# Mutating a minibinder against a cyanobacterial ArsR family regulator

The binder covered a mostly helical surface of an ArsR family transcriptional regulator from Cyanobacteriota, where an exposed phenylalanine lay among serines, basic side chains and a glutamine.

Target sequence: MLQGSSNLVCDRPDGMIQLGFHALAEPLRLEVIQILHNEEVCVCDLCARLNLSPSKLSFHLRALRQANLVLSRQDGRWVYYRLNRPQFKVLMDYLEQFSAGDTVIGRVCL

Starting binder: QYEYLYFMVDSVLQGLLSPEERREMKQDLADIFKEEGASKEEIRRQYREARAAAIAAAGGSGASSSAIAEADEMFEEILALL

A model of the two together, with the target as the first chain:
């Protein structure tokens, strides 16, 4: 515990890692990620490029927002989305711990 | 659709929905189900399957009876919007 204060909260429990991978486990959401790779894109353009209704797109964007993988901003009546790259780094660092190191040779089971 | 219902139940079981987010998700799901034209009977069948799968994936500690009841209530509210 960094401090005895209840006002200091670590917002990154194992639940946020689970949310991230759950959000990415959908092909349409991976397509959203690809579209947002190098650009900020408004909701109308996302609907058109993905051939999705506004309600279906809204649902998928909510899943990505809940996992903290995308950020939105409003400019007048337009809502734009971009990747939250730091959160992608969080997921990458989680996976990296499993890709490094060596496997200890297993004992013979009896 | 099954995937939408699964995501809804999972979000409720994980405690991820504020009252405002719950309201927005209900409206989105109602709109989606109207667009797809599925009968209430078919939507209930898919809910039972998605519910069972989300409970199984959450394990015992993530699937409290109160959270499950909340998901069931939210589902019935969605059907009422159709």
């Amino acid at each position: 515990m960094l401090q005895g204060s209840s006002n200091l909260v670590c917002d990154r429990p194992d639940g946020m890692i689970q949310l991230g991978f759950h959000a990415l486990a959908e092909p349409l959401r991976l397509e959203v990620i690809q579209i947002l790779h190098n650009e900020e894109v408004c909701v109308c353009d996302l609907c058109a490029r993905l051939n999705l209704s506004p309600s279906k797109l809204s649902f998928h964007l909510r899943a990505l927002r809940q996992a903290n993988l995308v950020l939105s901003r409003q400019d007048g009546r337009w809502v734009y989305y971009r990747l939250n790259r730091p959160q992608f780094k969080v997921l990458m660092d989680y996976l990296e711990q499993f890709s490094a190191g060596d496997t200890v040779i297993g004992r013979v089971c009896l | 659709q099954y995937e939408y219902l699964y995501f809804m139940v999972d979000s409720v079981l994980q405690g991820l929905l504020s009252p405002e987010e719950r309201r927005e998700m209900k409206q989105d799901l109602a709109d989606i189900f109207k667009e797809e034209g599925a009968s209430k009977e078919e939507i209930r069948r898919q809910y039972r399957e998605a519910r069972a799968a989300a409970i199984a994936a959450a394990g015992g500690s993530g699937a409290s009876s109160s959270a499950i009841a909340e998901a069931d209530e939210m589902f019935e509210e969605i059907l009422a919007l159709l």

All structures and binding effects here were model predictions, and experiments might show something different. Each candidate was built from and compared with the reference, the best design up to that point.

## L29M and I32Y

In the binder's second helix, L29 rested on target F59, and I32 on target S55, K56 and F59. These mutations yielded a much looser predicted binder. No reliable pose emerged, perhaps because the replacements fitted poorly around F59.

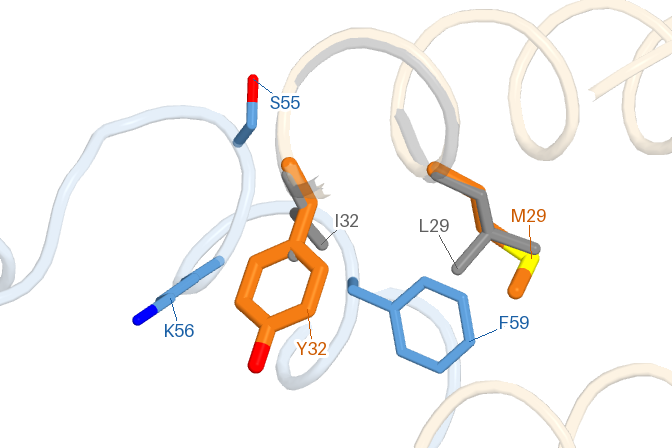
I32Y and L29M overlaid on the reference pose near S55, K56 and F59, with old side chains gray, new ones orange and target residues blue. The close-ups each come from a single predicted structure, whose polar contacts are dashed; the text goes by what most predictions agree on, which may be fewer bonds.

## Y6S and I32N

Y6, in the first helix, touched target H22, while I32 covered target S55, K56 and F59. For this variant, modelled binding deteriorated sharply. Its placement was uncertain, and both mutations had removed nonpolar surface that plausibly helped it dock.

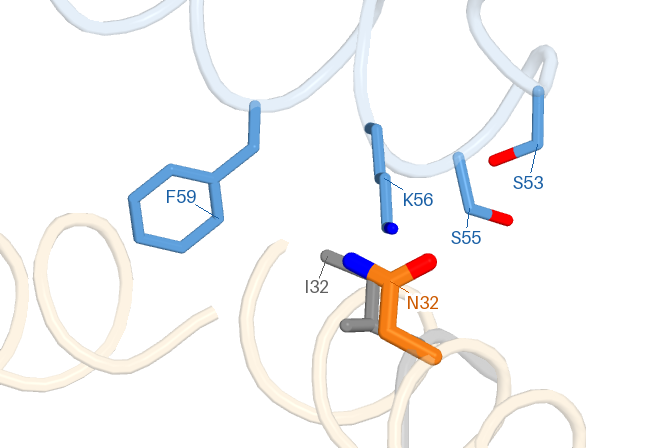
I32N overlaid near target S53, S55, K56 and F59.

## E35S and E36M

Late in the second helix, E35 hydrogen-bonded to target S53, and E36 formed a salt bridge with target K56. Predicted affinity was greatly reduced. The model could not settle on a complex, possibly for want of two carboxylates beside the lysine.

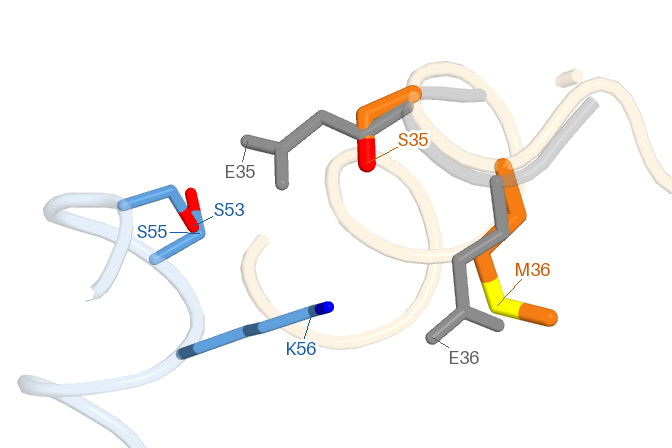
E35S and E36M overlaid near target S53, S55 and K56.

## M25L and F75V

M25, in the second helix, lay against target F59, while F75, in the fourth, made no lasting target contact. This pair yielded a much tighter predicted binder, which became the reference.

L25 touched both F59 and target R62, while V75 stayed off the interface. Binder I32 left F59, and E36 kept only its salt bridge to target K56. Branched leucine may have fitted more snugly than flexible methionine, but neither mutation was tested alone.

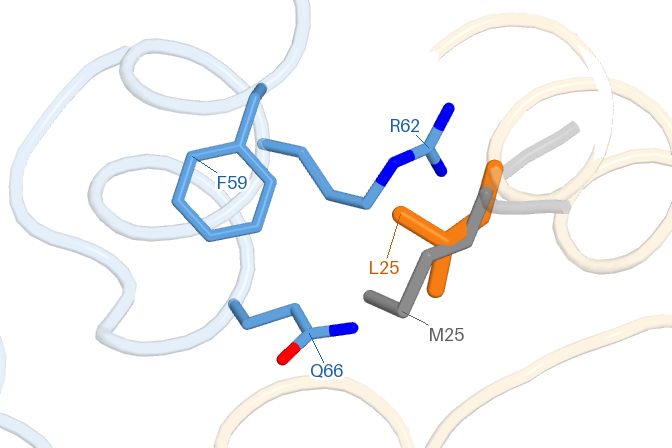
M25L beside target F59, R62 and Q66.

## L16M and D28N

Binder loop residue L16 leaned on target L19 and Q66. D28, in the second helix, touched target S55, hydrogen-bonded to S58 and paired with R62. Computed binding deteriorated badly, leaving no dependable pose. Asparagine kept aspartate's size without its charge, which may have mattered beside arginine.

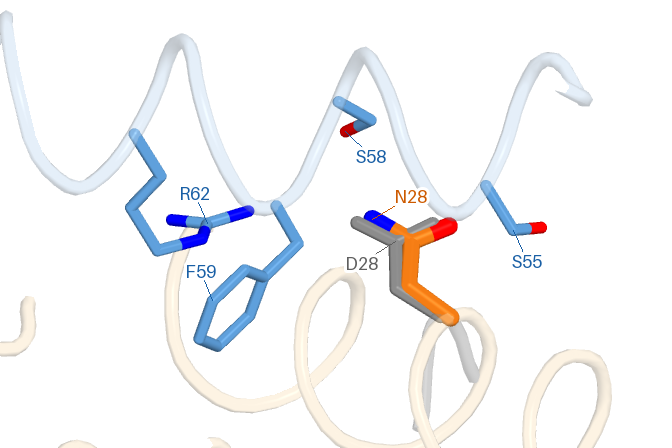
D28N overlaid near target S55, S58, F59 and R62.

## L16T and E36Q

L16 contacted target L19 and Q66, and E36 paired with target K56. Expected affinity fell steeply, and docking was unresolved. Threonine offered less hydrophobic reach and glutamine no charge, so either could have been responsible.

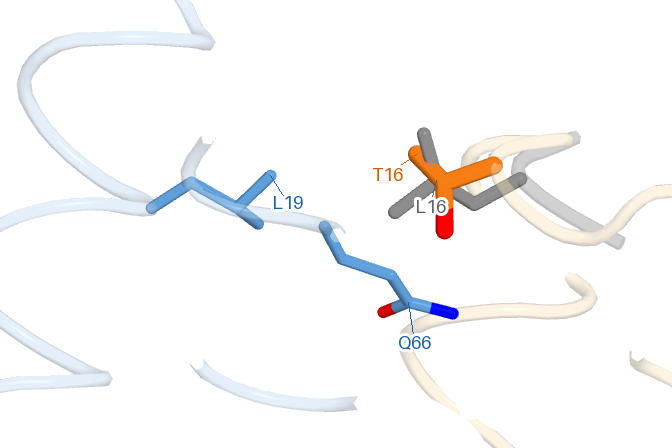
L16T overlaid near target L19 and Q66.

## L17S and D28T

Loop residue L17 only grazed target Q66, while D28 engaged target S55, S58 and R62. The mutations yielded a looser predicted binder.

S17 had no lasting target contact, and T28 touched F59 instead of aspartate's partners. The backbone of binder E21 gained a hydrogen bond to R62, while binder S11 lost its bond to Q66. The new contacts apparently did not repay the lost polar ones.

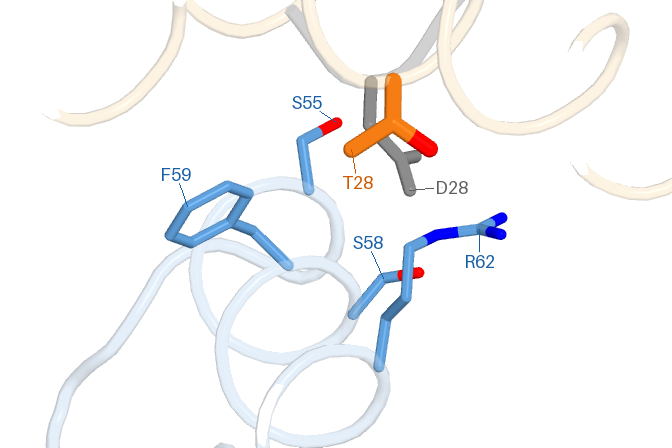
D28T beside target S55, S58, F59 and R62.

## F7W and I32W

F7, in the first helix, nestled against target F59, R62, A63 and Q66, and I32 against target S55 and K56. Modelled binding deteriorated severely. No convincing complex formed, suggesting that at least one site could not accommodate tryptophan.

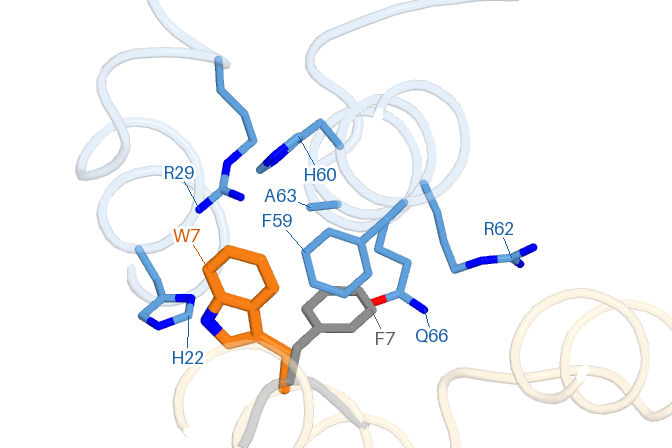
F7W overlaid near target H22, F59, R62, A63 and Q66.

## F7Y and L29V

F7 contacted target F59, R62, A63 and Q66, and L29 also met F59. Predicted affinity was reduced.

Y7 kept F59 and A63 but traded R62 and Q66 for target H22, while V29 still reached F59. Binder L16 lost Q66, and D28 lost target S55. The added hydroxyl may have displaced the ring, though the shorter valine could also have contributed.

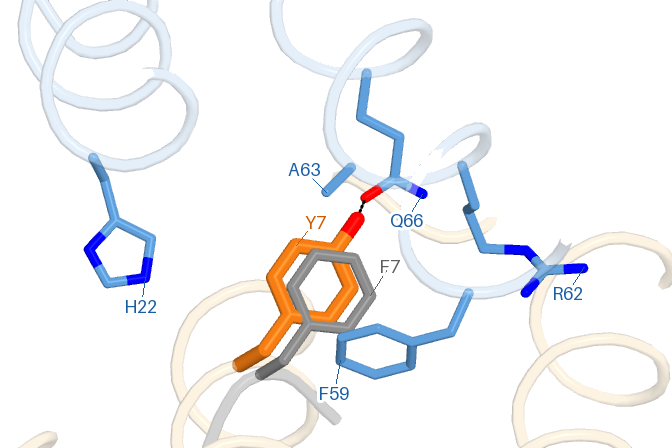
F7Y beside target H22, F59, R62, A63 and Q66.

## Q1L and M8F

Neither Q1, at the binder's tip, nor M8, in its first helix, touched the target consistently. The mutations yielded a far looser binder in the model. Both replacements stayed off the target, while binder D31 gained packing against target S55, and I32 against F59. These contacts did not explain the decline.

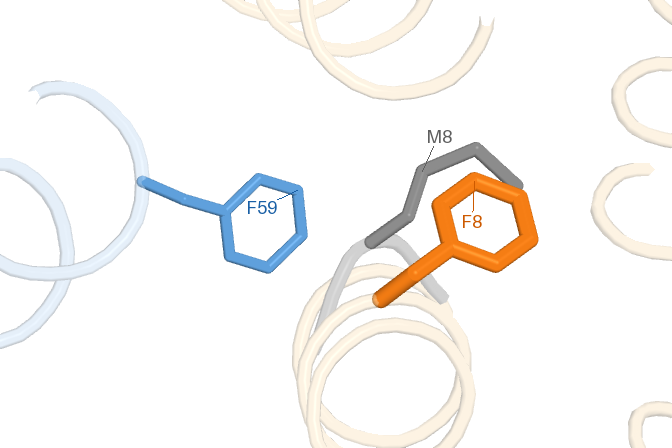
M8F with target F59.

## Y6F and E35D

In this reference Y6 had no stable target contact, while E35 hydrogen-bonded to target S53. Predicted binding deteriorated greatly, with no trustworthy pose. Aspartate preserved the charge but was one carbon shorter, so reach may have mattered.

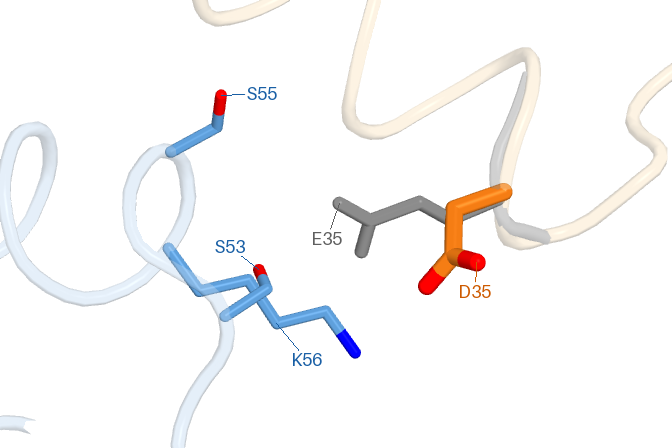
E35D overlaid near target S53, S55 and K56.

## Y4D and D28L

Y4, in the first helix, lay on target F59, and D28 engaged target S55, S58 and R62. Computed affinity dropped sharply, and the binder found no clear position. Putting charge beside an aromatic ring and hydrocarbon beside polar groups probably mismatched both sites.

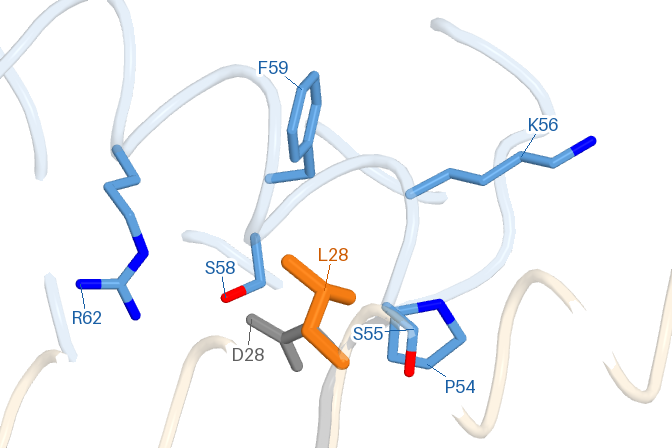
D28L overlaid near target S55, S58, F59 and R62.

## E24D and I32A

E24, in the second helix, formed a salt bridge with target R62, while I32 covered target S55 and K56. This pair yielded a much looser predicted binder whose docking was ambiguous. Both side chains had shrunk and may have fallen short of their partners.

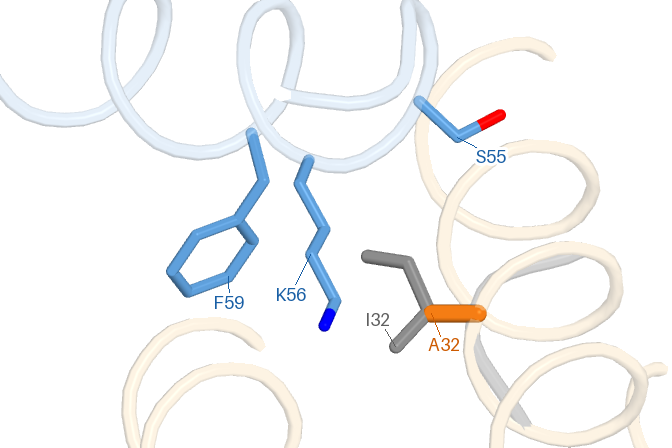
I32A overlaid near target S55, K56 and F59.

## L5M and V12L

L5 and V12 sat in the first helix without persistent target contacts. For this variant, predicted binding improved, and it became the reference. M5 and L12 also stayed off the target, so direct contacts did not explain the gain. Better packing within the binder was one possibility.

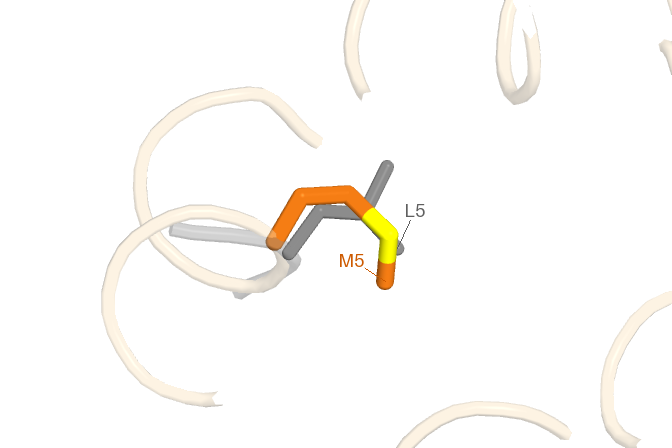
L5M, with no target residue close enough to draw.

## S11V and A38R

S11, in the first helix, hydrogen-bonded to target Q66, while loop residue A38 had no regular target partner. Modelled affinity was greatly reduced.

V11 merely brushed target L19, and R38 made no lasting contact. Binder L17 replaced L16 against Q66, I32 regained target F59, and D28 lost target S55. Removing serine's hydroxyl may have freed the helix to shift.

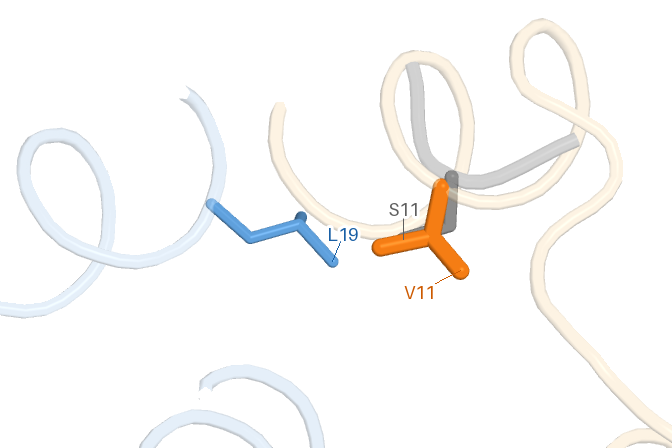
S11V near target L19, with the old binder laid onto the new pose.

## M8D and G15V

Neither M8 nor loop residue G15 steadily contacted the target. The mutations yielded a far looser predicted binder with no credible pose. Lost contacts could not explain this, but a new charge or a stiffer loop might have disturbed the binder's fold.

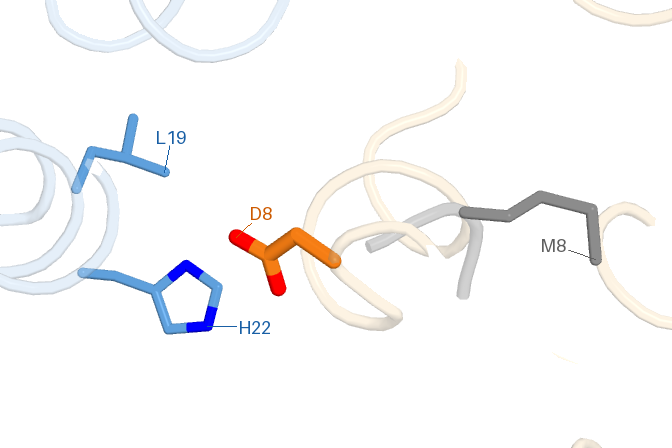
M8D overlaid near target L19 and H22.

## Y6R and F7I

Y6 lacked a steady target partner, whereas F7 touched target F59, R62, A63 and Q66. Computed binding deteriorated sharply.

R6 found no partner, and I7 retained only F59. Binder I32 gained F59, but L16 lost Q66 and E24 lost its salt bridge to R62. Isoleucine probably could not cover the patch as the flat ring had.

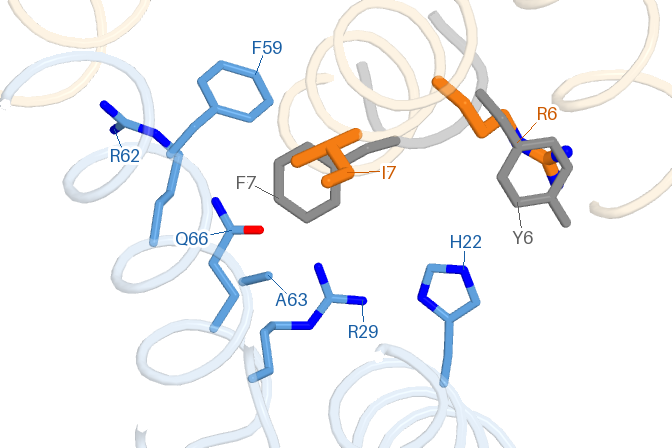
F7I and Y6R near target H22, F59, R62, A63 and Q66.

## Y6T and D28Y

Y6 made no consistent target contact, while D28 touched target S55 and hydrogen-bonded to S58. Predicted affinity fell greatly, and no pose was well supported. Tyrosine may have been too large and too weakly polar to replace aspartate.

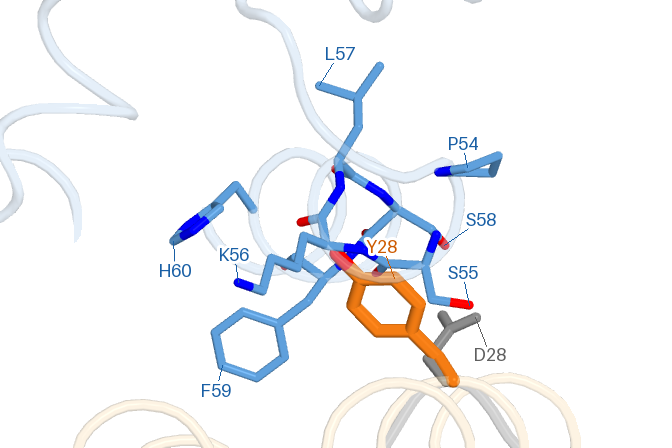
D28Y overlaid near target S55, S58 and F59.

## S11Y and D28H

S11 and D28 hydrogen-bonded to target Q66 and S58, respectively, and D28 also touched target S55. These mutations yielded a much looser modelled binder that could not be placed reliably. Rings probably disrupted the geometry of bonds made by short side chains.

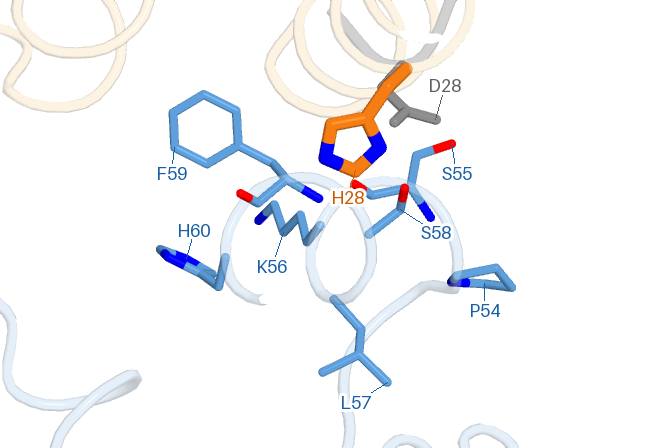
D28H overlaid near target S55, S58 and F59.

## The final design

The best design carried L5M, V12L, M25L and F75V. It had a confidently modelled interface and was predicted to bind far better than the start.

Final binder: QYEYMYFMVDSLLQGLLSPEERRELKQDLADIFKEEGASKEEIRRQYREARAAAIAAAGGSGASSSAIAEADEMVEEILALL

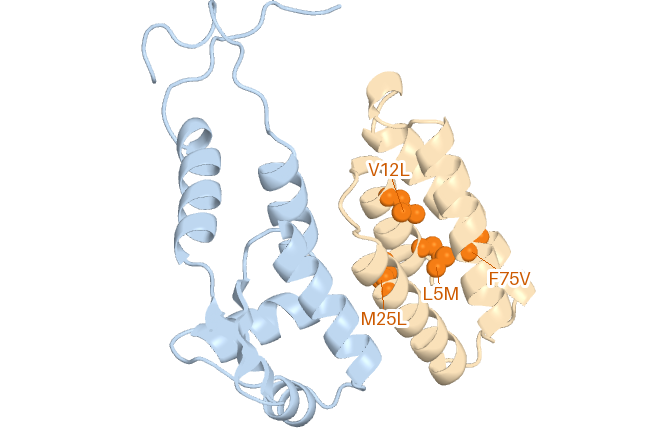
The final complex, with the target pale blue, the binder pale orange and side chains that differ from the start as orange spheres.

## What this target wanted

The predictions favored hydrophobic cover of target F59 by binder Y4, F7, L25 and L29. Phenylalanine at position 7 also reached target R62, A63 and Q66, and leucine at 25 reached R62. Binder L16 covered target L19 and Q66, while medium-sized I32 suited target S55 and K56.

Around this core, they favored acidic binder residues: E24 facing target R62, D28 facing S58, D31 facing S55, E35 facing S53 and E36 facing K56. The binder's small S11 supplied a hydrogen bond to target Q66.

The predictions disfavored removing or shortening these acids where that was tried, and replacing F7, S11, L16 or I32. Even binder positions off the interface, such as M8, were not safely interchangeable. Because mutations always came in pairs, each preference remained an inference.